User: The target is an NTF2 domain-containing protein from Acytosteliaceae.

Target sequence: MFNITSTTSTNGKDKDKEEANFKKQMDNVYLTSQTAEAFVKDNYYNFLDNDRSKLLRLYKENSMVLWNGTELRGLEKIEGLYRELPPTVHKVECYDAQYILGTNQQVTSMMITVSGKVTLAGQVTHQFQQTLVLTKDPVNQNFYLGNDCMRLTSTCT

Starting minibinder: MNILQFQLSYSSKKPLSREELREEFEKQSAPYKDELTDKQKEMIFEFVYEQSQKFGRKVRPRFTKN

This is the structural model for those sequences.
């Protein structure tokens, strides 16, 4: 009885799979790059500093905010936060963006970590770190701000 | 399961010139020289440069493996 040691190379199939995985990663990084830049530059901080009524449109009822240690769940609580928050001016110094894959290998979330400075009421400037998680709504496939975690790092004890 | 991933890091600083970015890219990618073909490295480099020019920001690649 002969065992046929197959010399059927997996090199061709491995190369095809590797090239497809690379292209998929490039597509995901491209999507994440475009989305994060628009969100950070044109949406979140622009709305927070200049038009907070538009900021609330980024959230849904299942959104959660952790604002300098205080947890706020749902639109009513989040609106209350921004109604009471003094005027802000943010200067974003850097950010990183990372896509997150679901079980079907599609992007389901994007995590954006932001560092910079914020000036409150035109008086006090703090260093801040913030994590913004954009979550894909499974019904309409649009991204919304599912989690928002802000920390004034100059005040940590 | 050890897939090399890359992500972009952005700052408010002035974009790197193509030459400056090439130097940064070679430094960042060097530990993973066996994980990427020359074609793949060039595709990533050009993508990073294009994003930096489009956004008017300093953009750097970051590579991650398990």
């Amino acid at each position: 009885m002969f065992n046929i040691t197959s010399t059927t190379s997996t090199n061709g199939k491995d190369k095809d799979k590797e090239e497809a995985n690379f292209k998929k990663q490039m597509d995901n990084v491209y999507l994440t790059s475009q989305t994060a830049e628009a969100f950070v530059k044109d949406n979140y901080y622009n709305f927070l500093d200049n038009d907070r009524s538009k900021l609330l449109r980024l959230y849904k009822e299942n959104s959660m905010v952790l604002w300098n240690g205080t947890e706020l769940r749902g639109l009513e609580k989040i609106e209350g936060l921004y109604r009471e928050l003094p005027p802000t001016v943010h200067k974003v110094e850097c950010y990183d963006a990372q896509y997150i894959l679901g079980t079907n290998q599609q992007v389901t979330s994007m995590m954006i970590t932001v560092s910079g400075k914020v000036t409150l009421a035109g008086q006090v400037t703090h260093q801040f770190q913030q994590t913004l998680v954009l979550t894909k709504d499974p019904v309409n496939q649009n991204f919304y701000l599912g989690n928002d975690c802000m920390r004034l790092t100059s005040t940590c004890t | 399961m050890n897939i090399l991933q890359f992500q972009l890091s952005y700052s408010s600083k002035k974009p790197l010139s193509r030459e400056e970015l090439r130097e940064e890219f070679e430094k960042q990618s060097a530990p993973y020289k066996d994980e990427l073909t020359d074609k793949q490295k060039e595709m990533i480099f050009e993508f990073v440069y294009e994003q930096s020019q489009k956004f008017g920001r300093k953009v750097r690649p970051r590579f991650t493996k398990n």

Advisor: All structures and outcomes here are computational predictions of the binding interface, not measurements.

User: The first mutant has Y to F at position 10 and R to W at position 57. Binder Y10 hydrogen-bonds to target S33 and rests against Y95, while binder R57 forms a salt bridge with target E37. Should we expect improvement?

Advisor: No, expect a decline. F10 keeps its backbone hydrogen bond to target Y95 but lacks the hydroxyl for S33. W57 lies against target K41 and Y95, which may not make up for the lost salt bridge.

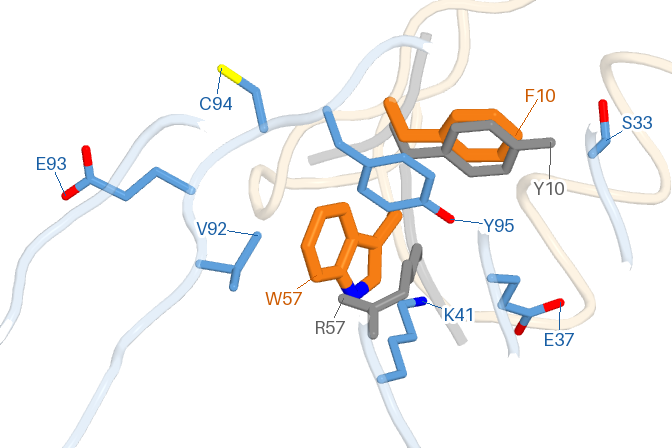
Y to F at position 10 and R to W at position 57, with old side chains gray, new ones orange, and target residues, including S33, E37, K41 and Y95, blue. Only one of the repeated predictions is pictured each time, with dashes for its possible hydrogen bonds; the discussion ignores those that don't recur across predictions.

User: Before I order Y to H at position 10 with Q to P at position 40, does the pair hurt binding? Y10 touches target S33 and Y95, and Q40 touches target F22.

Advisor: Yes, predicted binding suffers badly, and no reliable bound arrangement emerges. Proline may disrupt the binder's second helix, though the histidine could also contribute.

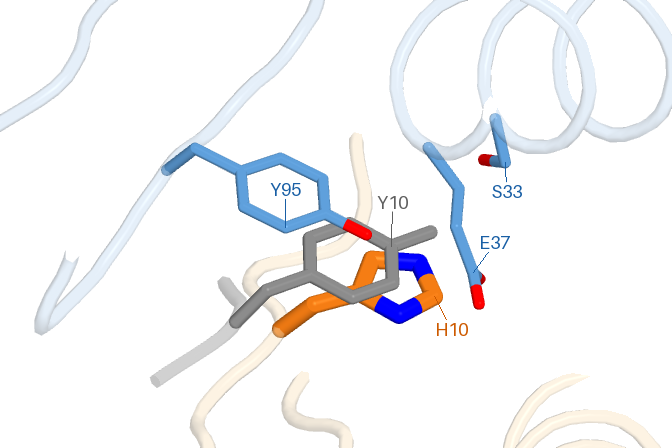
Y to H at position 10, near target S33, E37 and Y95.

User: How do Q to E at position 5 and Y to A at position 10 affect the favourability of binding? Q5 only grazes target Q25, while Y10 sits against target S33 and Y95.

Advisor: It is predicted to go down. Neither new residue holds a steady contact, the binder shifts, and its L4 and F6 lose their backbone hydrogen bonds to target Q25. A ring at position 10 may help seat the whole strand.

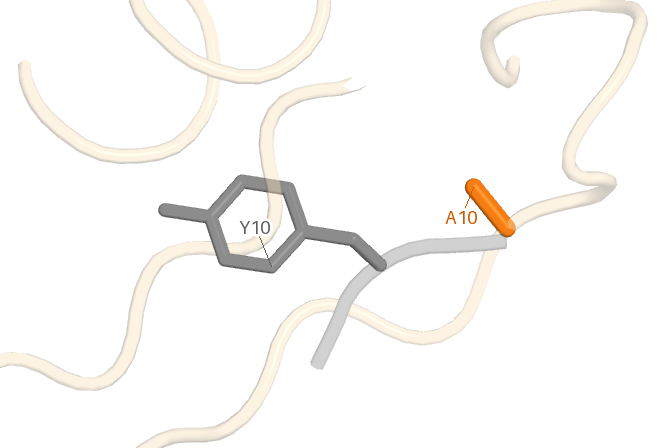
Y to A at position 10, with the old binder overlaid on the new pose and no target residue near enough to draw.

User: Would L to V at position 8 with L to H at position 36 improve the binder? L8 rests on target V29, and L36 brushes target F22.

Advisor: No, a decline is expected. H36 settles against target F22, but V8 only skims the target, and binder F6 loses its hold on target Q25. Valine may be too short to reach V29.

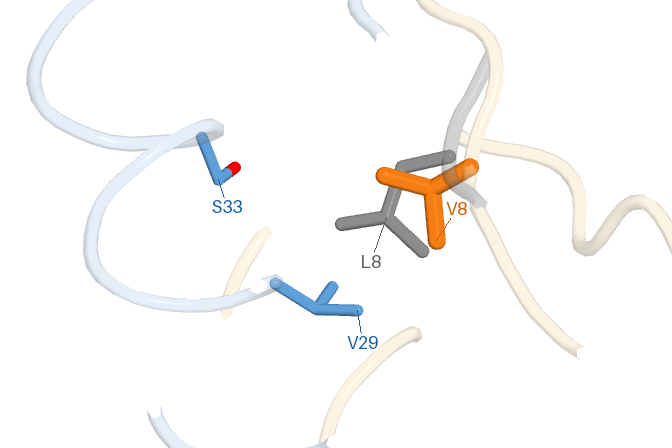
L to V at position 8, near target V29 and S33.

User: Is there harm in Y to F at position 10 with R to M at position 57? The old side chains bond to target S33 and E37, respectively.

Advisor: Yes, modelled binding suffers. F10 still lies against target S33 and Y95, and M57 meets target K41 and Y95. Neutral methionine cannot form the salt bridge, a plausible cost, though the hydrogen bonding to S33 disappears too.

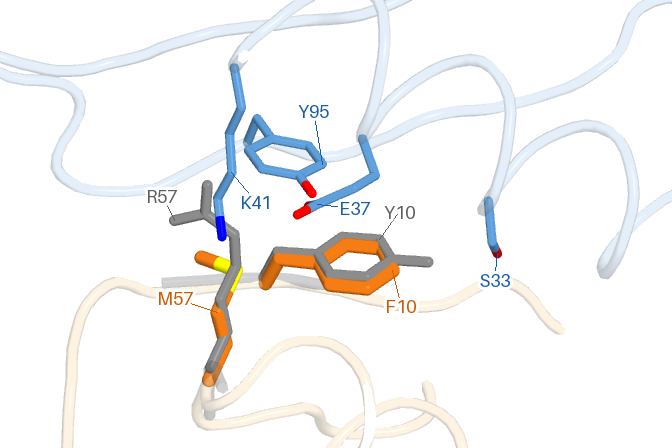
Y to F at position 10 and R to M at position 57, near target S33, E37, K41 and Y95.

User: What happens to affinity with F to Y at position 6 and Y to W at position 10? F6 covers target Q25, M26 and V29, and Y10 hydrogen-bonds to target S33.

Advisor: Predicted affinity falls. Y6 loses target M26, and W10 keeps its packing without the S33 hydrogen bond. Binder R57 ends up near the like-charged target K41, perhaps displaced by the larger ring.

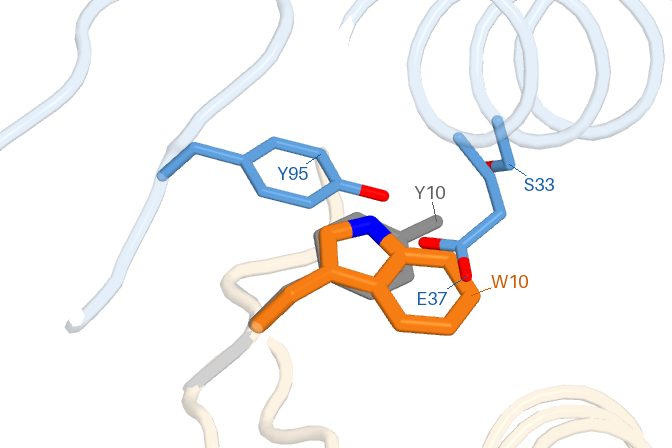
Y to W at position 10, near target S33, E37 and Y95.

User: Should I expect gains from I to G at position 44 and R to K at position 57? I44 contacts target F22, and R57 pairs with target E37.

Advisor: No, expect a steep decline, with no dependable placement of the binder. Lysine keeps the charge with less reach, while glycine removes a hydrophobic side chain and may loosen the helix. Either could matter.

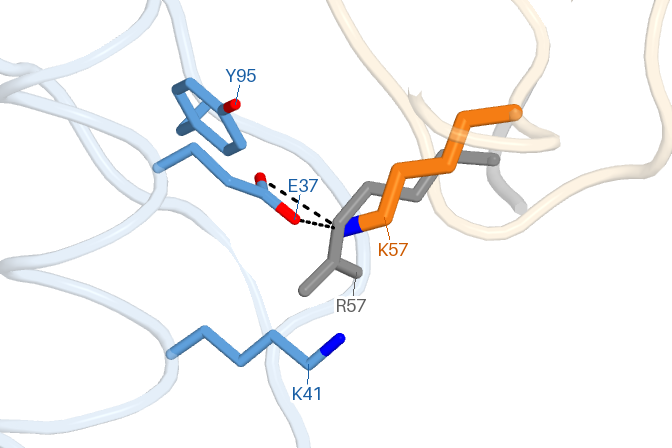
R to K at position 57, near target E37, K41 and Y95.

User: Does K to L at position 41 with R to I at position 57 hurt? The binder's own K41 has no lasting target contact, while R57 has its salt bridge.

Advisor: Yes, binding is predicted to weaken. L41 stays uninvolved, I57 scarcely reaches target E37 and Y95, and binder F6 stops packing against target Q25. The missing charge pair is again a likely cause.

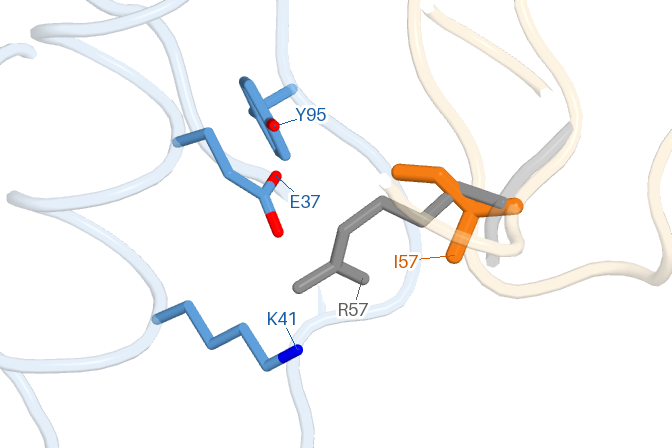
R to I at position 57, near target E37, K41 and Y95.

User: How does favourability respond to S to M at position 9 and Q to I at position 40? S9 hydrogen-bonds to target D96, and Q40 leans on target F22.

Advisor: It drops sharply in the prediction, leaving no trustworthy complex to inspect. Replacing a small hydrogen-bonding residue beside an aspartate with a greasy one may be costly, but the substitutions cannot be separated.

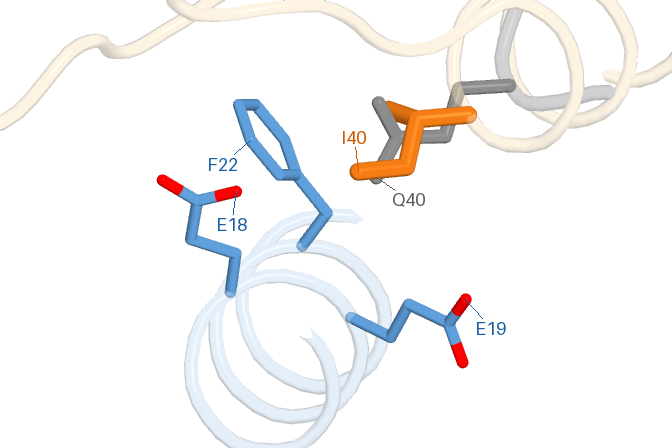
Q to I at position 40, near target E18, E19 and F22.

User: Should L to V at position 4 with Q to H at position 51 help? L4's backbone bonds to target Q25, and Q51 hydrogen-bonds to target S33 and Q34.

Advisor: No, expect a worse binder. V4 keeps the backbone bond. H51 touches target Y30 and S33 but hydrogen-bonds only to Q34, and binder S11 leaves target C94. A rigid ring may fit less well than flexible glutamine.

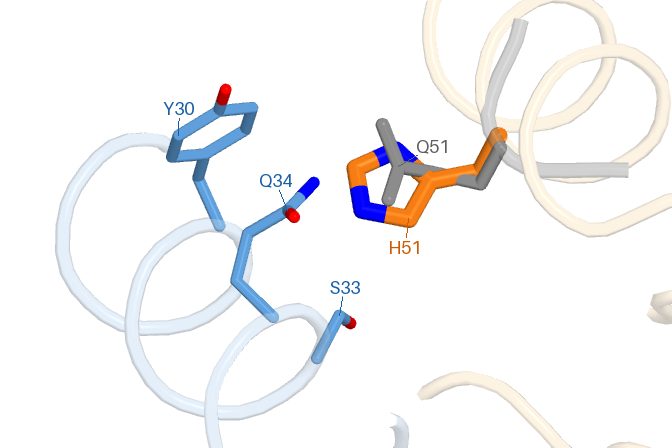
Q to H at position 51, near target Y30, S33 and Q34.

User: Before ordering F to I at position 6 with R to A at position 57, should I worry about binding? F6 lies across target Q25, M26 and V29, and R57 pairs with target E37.

Advisor: Yes, predicted binding suffers greatly, and the binder's position becomes uncertain. Losing both the aromatic packing and the salt bridge may loosen separate parts of the interface at once.

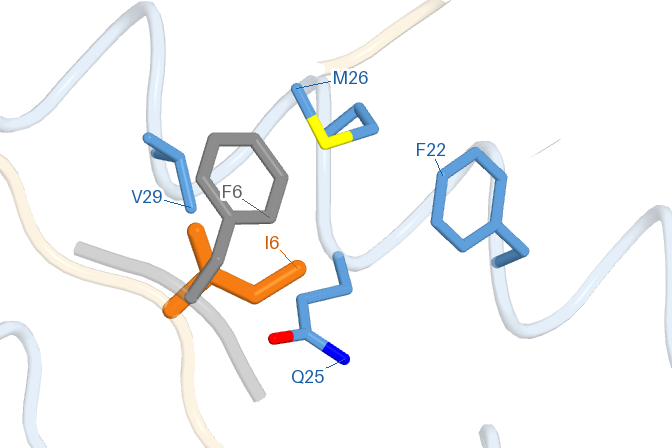
F to I at position 6, near target F22, Q25, M26 and V29.

User: How is binding affected by S to L at position 9 and Y to K at position 10? S9 bonds to target D96, and Y10 contacts target S33 and Y95.

Advisor: Its computed favourability goes far down, with no credible docking. The strand plausibly misses serine's hydrogen bond, the aromatic ring, or both.

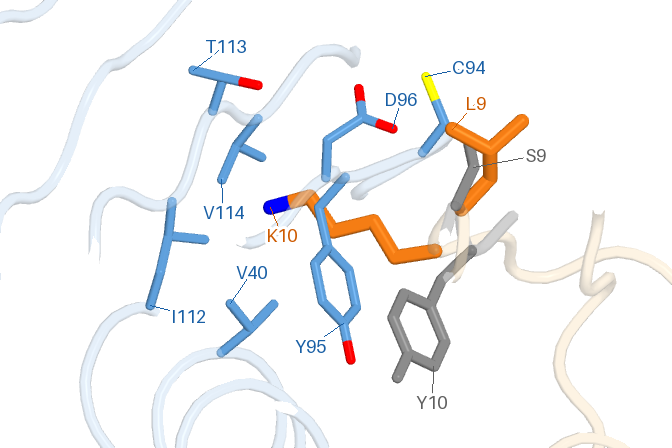
S to L at position 9 and Y to K at position 10, overlaid on the baseline's pose, near target C94, Y95 and D96.

User: Can we expect improvement from Q to R at position 5 and R to G at position 57? Q5 lightly touches target Q25, and R57 bridges to target E37.

Advisor: No, expect a large decline. The complex is too uncertain to read contacts from, but glycine cannot pair with E37, and an arginine elsewhere apparently does not compensate.

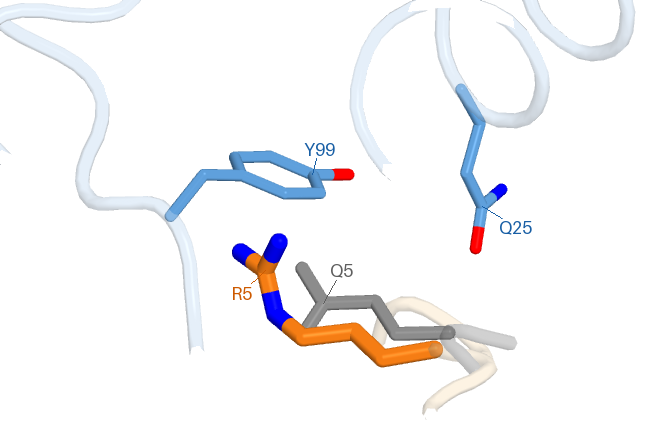
Q to R at position 5, near target Q25 and Y99.

User: Does Y to F at position 10 with F to L at position 47 hurt binding? Y10 contacts target S33 and Y95, and F47 sits against target M26, V29 and Y30.

Advisor: No, it is predicted to help greatly, and this mutant becomes the baseline. Both new residues keep those packing partners. Binder L8 gains a backbone hydrogen bond with target A97, and binder Q51 meets target Y30, although the hydrogen bonds to target S33 and the packing against C94 go.

The smaller leucine may let helix and strand settle more snugly. Neither substitution appears alone, but F10 evidently can work, suggesting that its earlier declines owed more to losing binder R57.

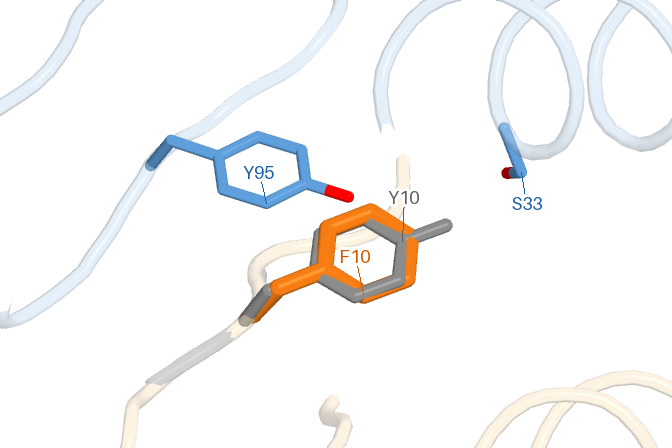
Y to F at position 10, near target S33 and Y95.

User: On that baseline, how do L to F at position 4 and Q to V at position 7 affect favourability? L4's backbone bonds to target Q25, and Q7 skims target D96, A97 and Q98.

Advisor: It is predicted to go down, so the baseline stays. F4 keeps the backbone bond and V7 rests against target Q98, but binder L8 loses its bond to target A97. Weaker strand pairing may explain the decline.

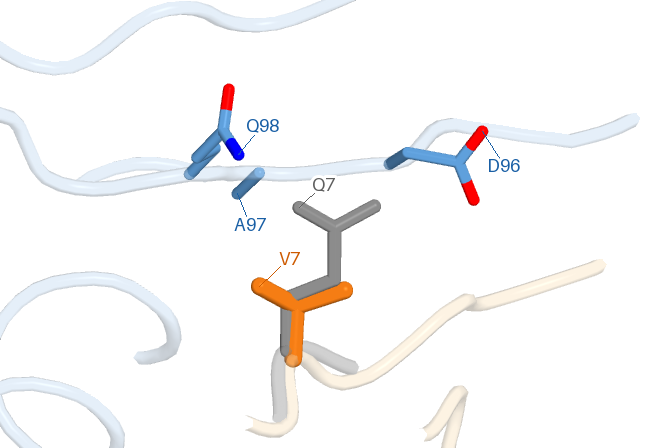
Q to V at position 7, near target D96, A97 and Q98.

User: If we introduce S to N at position 12 and E to Y at position 35, should the binder improve? S12 touches target E93 and pairs with its backbone, while E35 has no stable target contact.

Advisor: Yes, improvement is expected, and both substitutions join the baseline. N12 keeps the same contacts and Y35 makes no steady ones, so the contacts do not explain the gain.

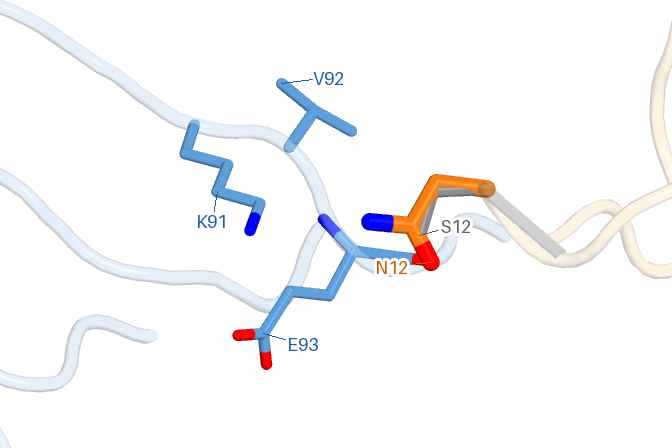
S to N at position 12, near target K91, V92 and E93.

User: Which design is best overall?

Advisor: The one carrying F10, N12, Y35 and L47, which has a confidently modelled interface and is predicted to be far better than the start.

Its sequence: MNILQFQLSFSNKKPLSREELREEFEKQSAPYKDYLTDKQKEMIFELVYEQSQKFGRKVRPRFTKN

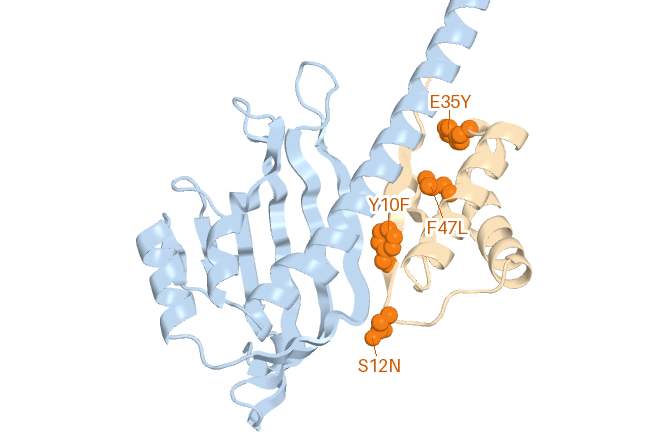
The final complex, with the target pale blue, the binder pale orange, and side chains that differ from the start as orange spheres.

User: What does this target want from a binder?

Advisor: The predictions favor a strand and adjoining loop whose backbone at positions 8, 10 and 12 pairs with target A97, Y95 and E93. Along it, they favor phenylalanine at 6 and leucine at 8 against target V29, a small hydrogen-bonding residue at 9 for target D96, and phenylalanine or tyrosine at 10.

On the binder's helix, Q40, M43 and I44 cover target F22, and leucine at 47, in combination with F10, suits the patch of target M26, V29 and Y30. Binder Q51 and K54 supply polar partners for target Q34, binder F55 packs alongside, and binder R57 pairs with target E37.

Because the substitutions come in pairs, individual blame is tentative. Still, the predictions argue against replacing R57, shortening L8, putting bulky hydrophobics at 9, putting small, charged or oversized residues at 10, and introducing proline or glycine into the contacting helix.